# A minibinder against a Mammaliicoccus Nudix hydrolase domain

The binder covered a largely β-stranded surface of a Nudix hydrolase domain-containing protein from Mammaliicoccus, extending to the target's N-terminal segment, a tyrosine-bearing loop and a stretch near its C-terminus. All structures and binding outcomes here are computed predictions, with no affinity measurements behind them.

Target sequence: MDLSIKSGEGMLNIRVGAIIKDKYGYCFHYDKKRDYYALIGGRVKYYESSDSAIKREIKEELGIQCDDIHFLSTIQNFFEYESTSYHEILFIYDVTIEESLNDLNSPHNQKIDYVSVKLSDIPEINLLPEKAKEIILKKIDVQPLFINRGKSK

Starting binder, 67 residues: HPPNVDLEGVEVSPEAVALLSSKLQKLNSLEAHERYIPAFVELAIKKAQEGKTDITEEEFDAEVAKQ

Modelled complex:
């Protein structure tokens, strides 16, 4: 059961996300319809630790069993979707994989693009949340908690 | 394993979420997801059984200490 809790007229979501590095660059989900990149991850389940959640999500999305994971930071992400306000608590993990993402097929996500993007191209992409981009580009020191305010849709 | 829990009936006040957010702001470690989130969720479930949505800092700190 995913950790999503009503709060007033909005929602509190508990999620994990991974900054995944392979040999080529940084690995993301790409949404073709909305032209944005997002961290690979998902919602934490009831009675699931965030490190277990990120391992589960990486295996589900990429078909990869990974153990080289390190907790990096927590981002609070605020956005609105279909007139509902979301307060997302996003646990960020630093992950290195030996596989090359551009050479892999996800067994469960044939219609969803997973791409590896060179570090030099990261400034030019729309990566959400934006604080994840700043962390990758080393424009800020890693902090215990970052506040990200997403644009309303 | 823990019992089946239905979170769809569970609600917390915006003030309770702000409290959680404040606690997490000072913590950049594994402790946040191993202690603070379970403590918050357990209190949210308990409060919902009482028809309440508020969580005080004292209640939260006490629940974290149990974890």
């Amino acid at each position: 059961m995913d950790l999503s809790i009503k709060s007033g007229e909005g929602m509190l979501n508990i999620r994990v996300g991974a900054i995944i590095k392979d040999k080529y660059g940084y690995c993301f989900h790409y949404d073709k319809k909305r032209d944005y990149y997002a961290l690979i991850g998902g919602r934490v389940k009831y009675y699931e630790s965030s490190d277990s959640a990120i391992k589960r999500e990486i295996k589900e999305e990429l078909g990869i069993q990974c153990d080289d994971i390190h907790f990096l930071s927590t981002i609070q992400n605020f956005f609105e979707y279909e007139s509902t306000s979301y307060h997302e608590i996003l646990f960020i993990y630093d992950v290195t994989i030996e596989e090359s993402l551009n050479d892999l097929n996800s067994p469960h996500n044939q219609k969803i693009d997973y791409v590896s993007v060179k570090l030099s191209d990261i400034p030019e992409i729309n990566l959400l949340p934006e604080k994840a981009k700043e962390i990758i580009l080393k424009k800020i020191d890693v902090q215990p908690l970052f506040i990200n305010r997403g644009k309303s849709k | 394993h823990p019992p089946n829990v239905d979170l769809e009936g569970v609600e917390v006040s915006p003030e309770a979420v702000a409290l959680l957010s404040s606690k997490l702001q000072k913590l950049n470690s594994l402790e946040a997801h191993e202690r603070y989130i379970p403590a918050f969720v357990e209190l949210a479930i308990k409060k919902a059984q009482e028809g309440k949505t508020d969580i005080t800092e004292e209640e939260f700190d006490a629940e974290v200490a149990k974890q």

The binder met this surface with an N-terminal loop, two helices and the loop joining them. Each variant was built on, and compared with, the best design so far, called the baseline. Mutations are always in the binder, and target residues are marked as such.

## Variant 1

Val5→Met + Val12→Leu + Leu20→Val greatly weakened predicted binding. In the baseline, Val5 lay against target Tyr46 and Leu20 against target Ile89, while Val12 packed on target Ile5 and made backbone hydrogen bonds to target Lys6 and Ser7. The variant could not be placed reliably, so the damage could not be traced to any one mutation.

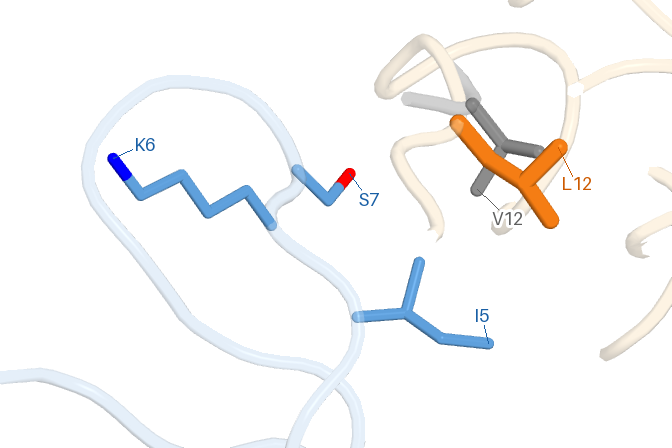
Val12→Leu beside target Ile5, Lys6 and Ser7, with the old side chain gray, the new one orange and target residues blue. Throughout, dashed lines are the polar contacts of just the one model drawn; the discussion ignores those that don't recur across predictions.

## Variant 2

In the Pro2→Ile + Glu11→Leu + Gln25→Met variant, the modelled interaction was weakened. Ile2 added target Tyr46 to the existing contact with target Tyr47, and positions 11 and 25 stayed on target Lys6 and Leu145. Glu11 may have complemented the lysine's charge as leucine could not, but the contacts themselves showed no clear cause.

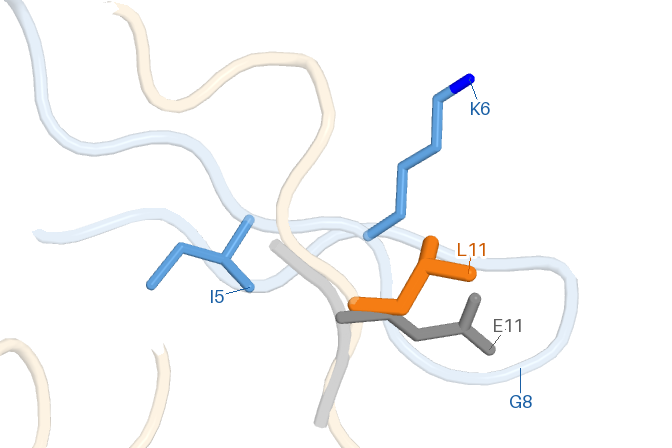
Glu11→Leu with target Ile5, Lys6 and Gly8.

## Variant 3

After Asn28→Asp + Ala32→Ser, predicted binding deteriorated. Asn28, in the connecting loop, had rested on target Pro144, which aspartate only grazed. Position 32 had no lasting contact either way. Binder Glu34 was no longer close to the like-charged target Asp51, but that did not rescue the variant.

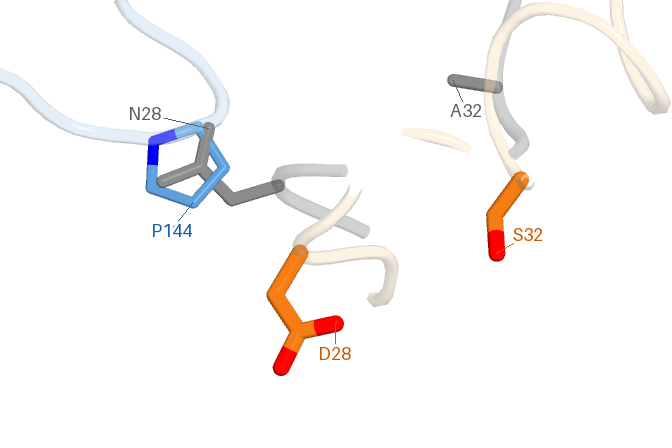
Asn28→Asp and Ala32→Ser near target Pro144, with the old binder laid onto the new pose.

## Variant 4

Asp6→Met + Val17→Ile + Ser29→Tyr sharply reduced computed binding. Ile17 kept valine's contacts with target Leu12 and His87 and reached target Ser7, Tyr29 settled on target Phe71, and Met6 stayed peripheral. However, Val5 lost target Tyr46 and Leu20 lost target Ile89. The added bulk may have displaced established packing.

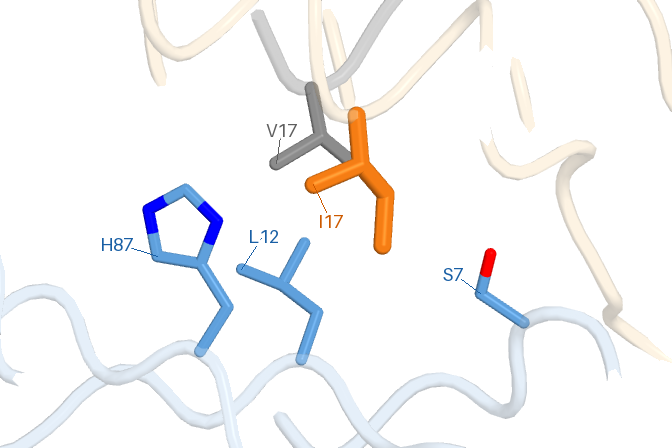
Val17→Ile among target Ser7, Leu12 and His87.

## Variant 5

In the Asp6→Ser + Leu27→Arg + Leu30→Ile variant, the predicted interaction was preserved. Position 6 still only brushed target Met1, Arg27 gave up a faint contact with target Pro144, and Ile30 packed more firmly than leucine on target Phe71. These positions seemed marginal in this pose. The starting design remained the baseline.

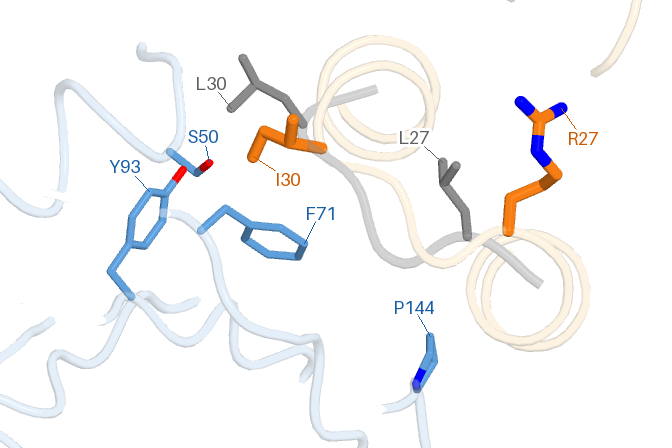
Leu30→Ile and Leu27→Arg with target Ser50, Phe71, Tyr93 and Pro144.

## Variant 6

Following Asp6→Trp + Leu20→Val + Ala32→Met, modelled binding deteriorated markedly. None of the new side chains held a contact, and valine was apparently too short to reach target Ile89 as Leu20 had. Elsewhere, the binder gained packing on target Phe71 and Leu72, but Pro2 and Val5 left target Tyr47 and Tyr46, suggesting a shifted pose.

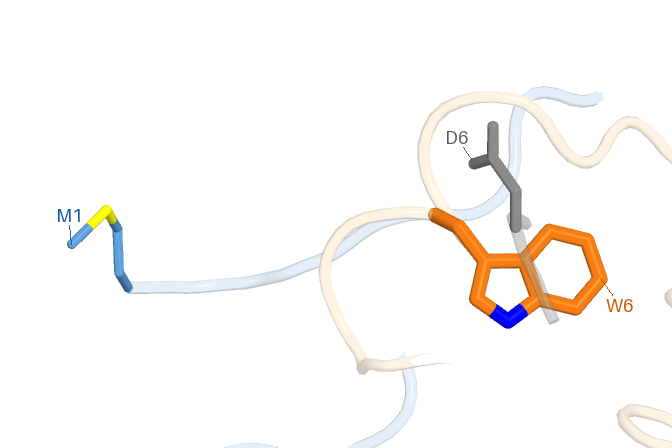
Asp6→Trp near target Met1.

## Variant 7

Pro14→Tyr + Val17→Thr + Glu42→Gly weakened predicted binding. Tyr14 formed hydrogen bonds to the backbone of target Glu9 and Gly10, and Thr17 formed one to target Ser7 while keeping valine's packing. Gly42, however, lost glutamate's hydrogen bond to target Tyr46, and glycine tends to destabilize helices. The new polar contacts apparently did not compensate.

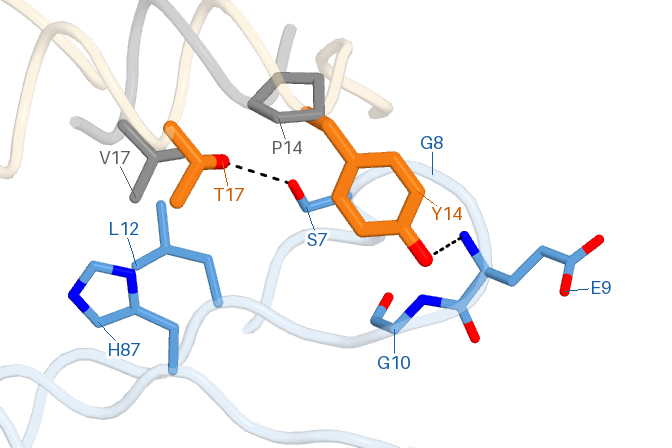
Val17→Thr and Pro14→Tyr with target Ser7, Gly8, Glu9, Gly10, Leu12 and His87.

## Variant 8

In the Pro14→Leu + Leu20→Lys + Gln25→Lys variant, the computed interaction was severely weakened. The original residues had packed on target Gly8, Ile89 and Leu145, respectively, and no dependable pose emerged without them. A charge facing the nonpolar target Ile89 was a plausible culprit, consistent with position 20 needing a long hydrophobic side chain.

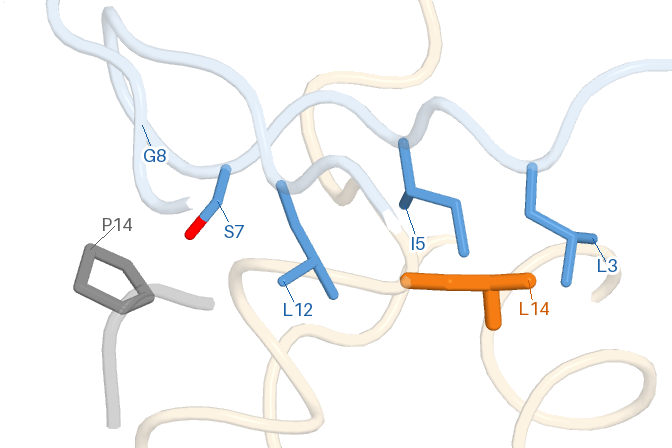
Pro14→Leu with target Leu3, Ile5, Ser7, Gly8 and Leu12, the variant laid onto the earlier design's pose.

## Variant 9

With Glu11→Gln + Val17→Ala + Phe40→Tyr, predicted binding declined. Gln11 stayed on target Lys6, but Ala17 lost target Leu12 and scarcely reached target His87. Tyr40 only skimmed the same leucine, on which phenylalanine had packed. Both helices thus loosened their hold on one hydrophobic residue, a likely reason for the decline.

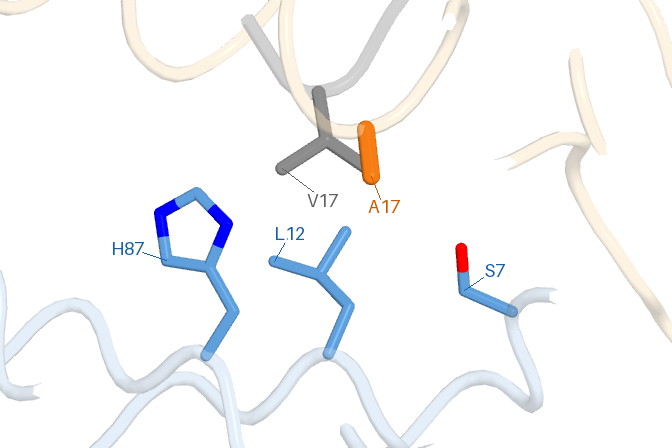
Val17→Ala with target Ser7, Leu12 and His87.

## Variant 10

Val12→Tyr + Lys26→Arg + Asn28→Asp greatly weakened modelled binding. No reliable pose was found. Lys26 had made no lasting contact, and Asn28→Asp had already appeared in a milder loss, so suspicion fell on position 12. A large ring there may have disrupted the backbone pairing with target Lys6.

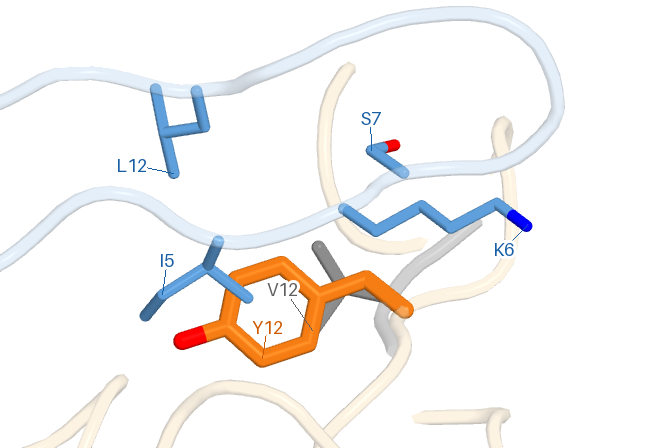
Val12→Tyr with target Ile5, Lys6, Ser7 and Leu12.

## Variant 11

In the Lys26→His + Ile37→Met variant, the predicted interaction was weakened. Position 26 remained off the target. Met37 kept isoleucine's contacts with target Ile14 and Phe91 and extended to target Ile89, which Leu20 lost. Val41 also left target Leu3, and Glu42 lost its hydrogen bond to target Tyr46. The longer methionine may have crowded the center of the interface.

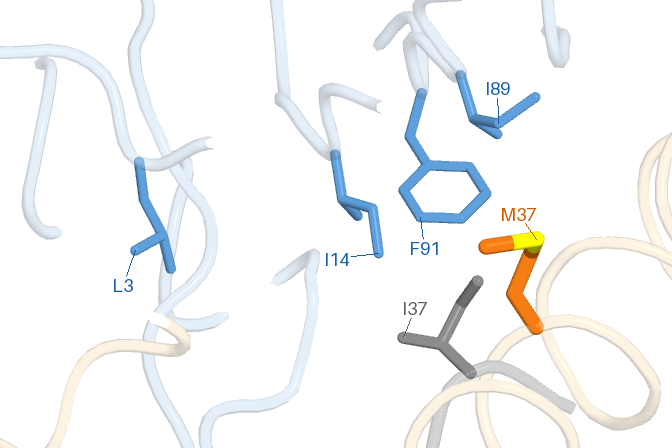
Ile37→Met among target Leu3, Ile14, Ile89 and Phe91.

## Variant 12

After Asn28→Gly + Leu30→Gln, computed binding remained comparable. Gly28 lost target Pro144, and Gln30 lost leucine's faint contacts with target Phe71 and Tyr93. These contacts therefore seemed dispensable here, which made the loosened proline contact a poor explanation for variant 3. The starting design was still the baseline.

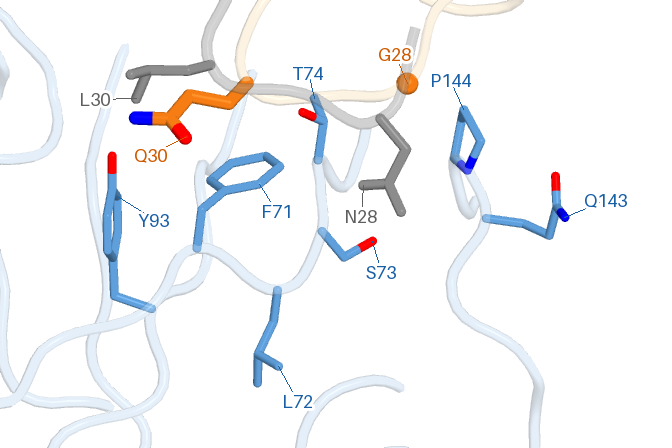
Asn28→Gly and Leu30→Gln near target Phe71 through Thr74, Tyr93, Gln143 and Pro144.

## Variant 13

His1→Arg + Leu7→Asn + His33→Trp strengthened predicted binding. Position 1 stayed clear of the target. Asn7 kept target Met1 and traded packing on target Leu3 for a hydrogen bond to the backbone of target Ser4. Trp33 covered target Thr74 and Pro144 as well as histidine's partners, target Phe71 and Phe91.

Leu30 also gained target Phe91, while Pro2 and Val5 left the target's tyrosines. Either the new hydrogen bond or the broader ring could have helped. All three mutations entered the new baseline.

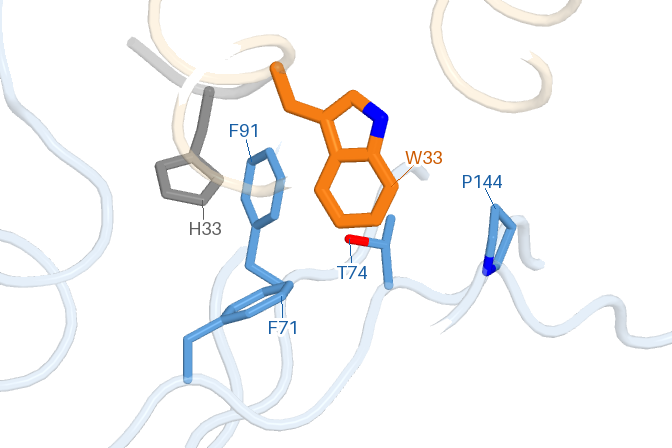
His33→Trp with target Phe71, Thr74, Phe91 and Pro144, the old binder laid onto the new pose.

## Variant 14

In the Asn7→Ala + Leu30→Lys + Phe40→Gly variant, the modelled interaction was drastically weakened. The mutations removed the amide at position 7, put a charge where leucine now packed on target Phe71 and Phe91, and deleted the ring that covered target Leu12. Any of these could have contributed, and there was no trustworthy pose to tell them apart.

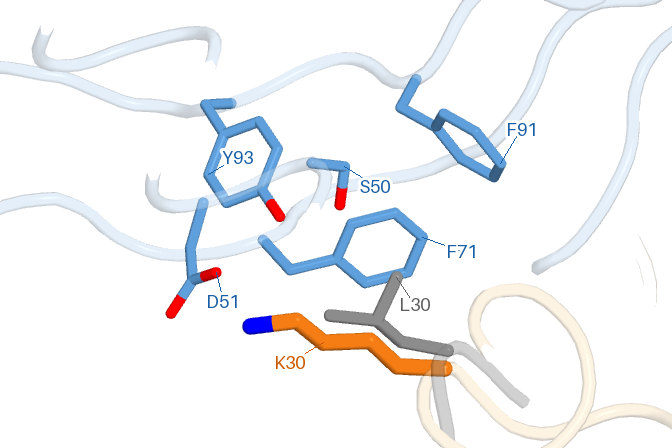
Leu30→Lys with target Ser50, Asp51, Phe71, Phe91 and Tyr93.

## Variant 15

Following Pro38→Phe + Glu42→Asp + Ile45→Val, predicted binding improved. Phe38 packed on target Glu48, where proline had made no lasting contact. Asp42 kept the hydrogen bond to target Tyr46 but lost target Tyr47, and Val45 stayed on target Tyr46. Trp33 shifted from target Phe71 and Phe91 toward target Gln76.

Removing a proline from within the second helix, or shortening the side chains facing the tyrosine loop, may have let that helix seat better. This variant became the baseline.

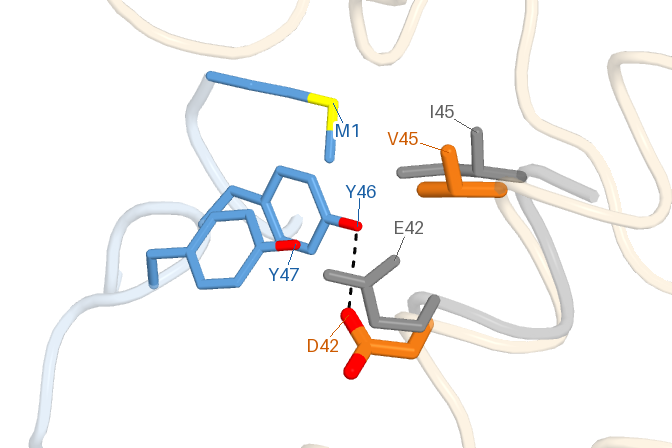
Glu42→Asp and Ile45→Val with target Met1, Tyr46 and Tyr47.

## Variant 16

Trp33→His + Phe38→Arg strengthened computed binding. Tryptophan had been lying on target Thr74, Gln76, Ile89 and Phe146. The restored histidine hydrogen-bonded to target Thr74 and packed on target Phe91 and Leu145, while Arg38 gave up target Glu48. Elsewhere, Val5 regained target Tyr46, Asn28 regained target Pro144, and Val41 reached target Ile5.

Both mutations were carried into the baseline. In hindsight, neither Trp33 nor Phe38 seemed essential to the earlier gains.

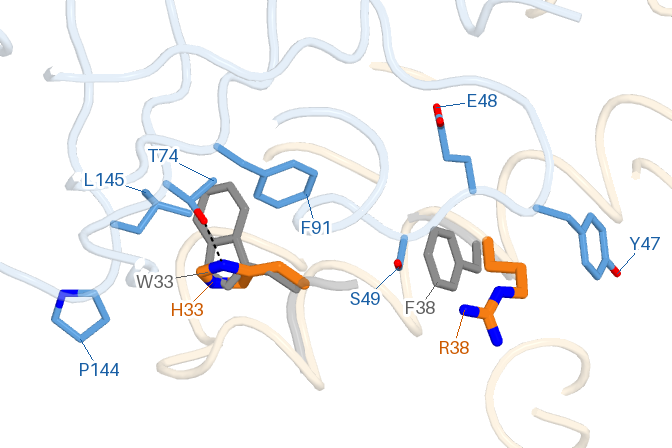
Trp33→His and Phe38→Arg with target Tyr47, Glu48, Ser49, Thr74, Phe91, Pro144 and Leu145.

## Variant 17

In the Val5→Ile + Val12→Phe variant, the predicted interaction was greatly weakened. Ile5 lost target Tyr46. Phe12 kept target Ile5 and the backbone pairing with target Lys6, but it and both of the following residues lost their contacts with target Ser7. As with leucine and tyrosine earlier, position 12 seemed too tight for a larger residue, though it was never mutated alone.

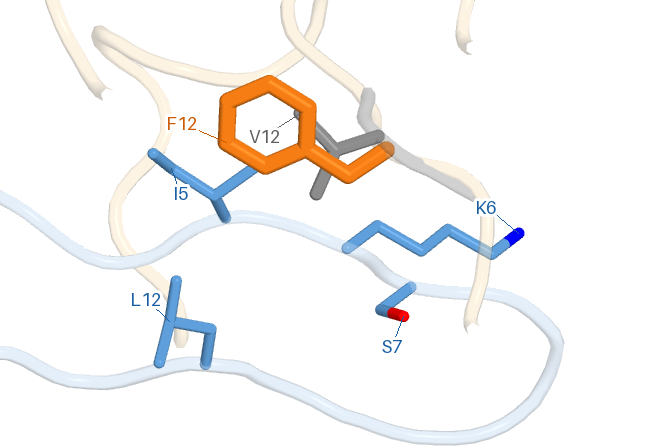
Val12→Phe with target Ile5, Lys6, Ser7 and Leu12.

## Variant 18

After Pro2→Arg + Val10→Ala + Leu30→Ser, modelled binding deteriorated steeply. Positions 2 and 10 had made only glancing contacts. Ser30 kept target Phe71 but lost target Phe91, while Pro14 left target Ser7 and Val41 left target Ile5. Leu30 may have mattered more once it reached target Phe91, since glutamine had been tolerated before then. The contacts only partly explained so large a drop.

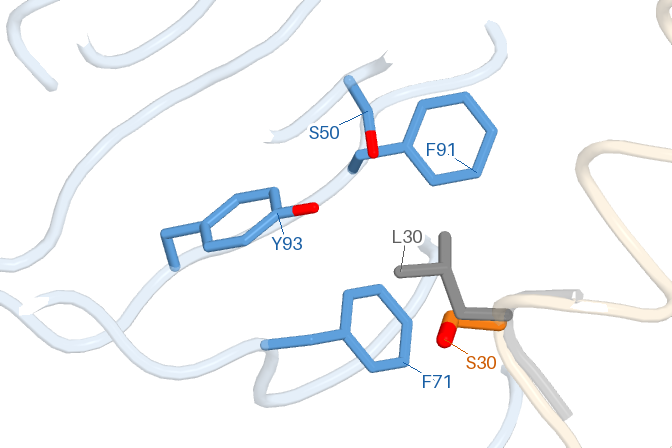
Leu30→Ser with target Ser50, Phe71, Phe91 and Tyr93.

## Variant 19

Asn7→Glu + Glu11→Tyr + Glu34→Ala sharply weakened predicted binding. Glu7 lost target Met1 and the hydrogen bond that asparagine was now making to the backbone of target Asp2. Ala34 lost the hydrogen bonds to target Ser50 and most of the packing on target Phe91. Tyr11 stayed on target Lys6, but Val5 and Pro14 lost their packing. Removing polar anchors at two separate sites probably contributed.

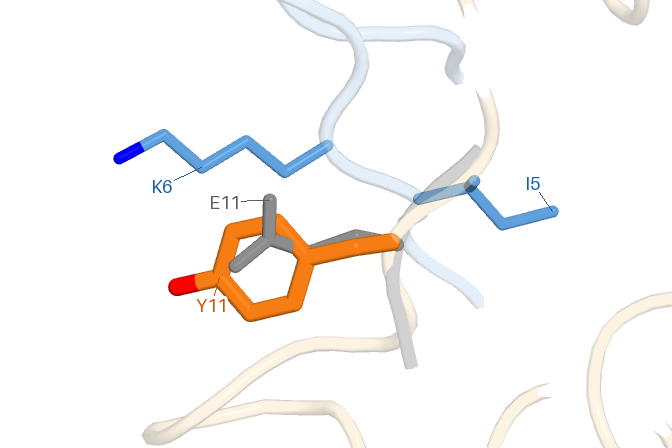
Glu11→Tyr with target Ile5 and Lys6.

## The final design

Variant 16 was the best overall, with a confidently modelled interface and far better predicted binding than the start. Its net changes were His1→Arg + Leu7→Asn + Pro38→Arg + Glu42→Asp + Ile45→Val.

Final sequence: RPPNVDNEGVEVSPEAVALLSSKLQKLNSLEAHERYIRAFVDLAVKKAQEGKTDITEEEFDAEVAKQ

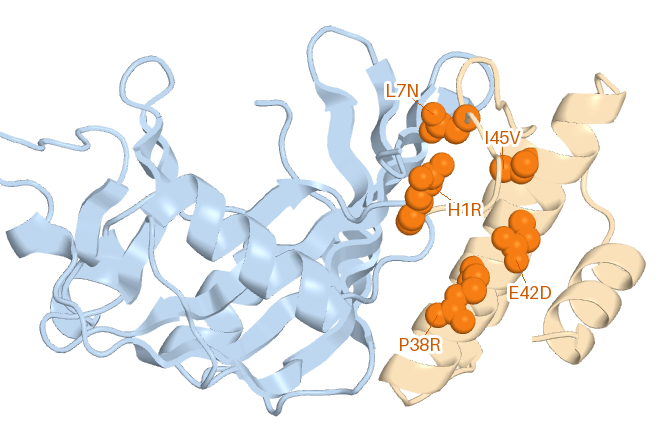
The final complex, with the target pale blue, the binder pale orange and side chains that differ from the start as orange spheres.

## What this target wants from a binder

Because mutations came in groups, preferences at single positions remain inferences. The predictions favored a closely fitted hydrophobic center: Val17 and Phe40 on target Leu12, Leu20 and Leu24 on target Ile89, and Ile37 on target Ile14, Ile89 and Phe91. Leu30 joined this packing in later designs. Alongside it, a small β-branched Val12 suited backbone pairing with the target's N-terminal strand.

Around that center, the models favored polar side chains with hydrogen-bond partners: Asn7 with the target's N-terminal backbone, Ser21 with target Gln76, His33 with target Thr74, and Glu34 with target Ser50. At the tyrosine loop, Asp42 hydrogen-bonded to target Tyr46 and Tyr47 in the final model, with valines 5, 41 and 45 packed around target Tyr46. Position 38 needed no direct contact, and the better designs had no proline there.

The predictions argued against enlarging position 12, shortening or charging position 20, replacing Val17 or Phe40, lengthening Ile37, and stripping the polar groups from positions 7, 34 and 42. Added contacts often accompanied weaker predicted binding when existing ones were displaced.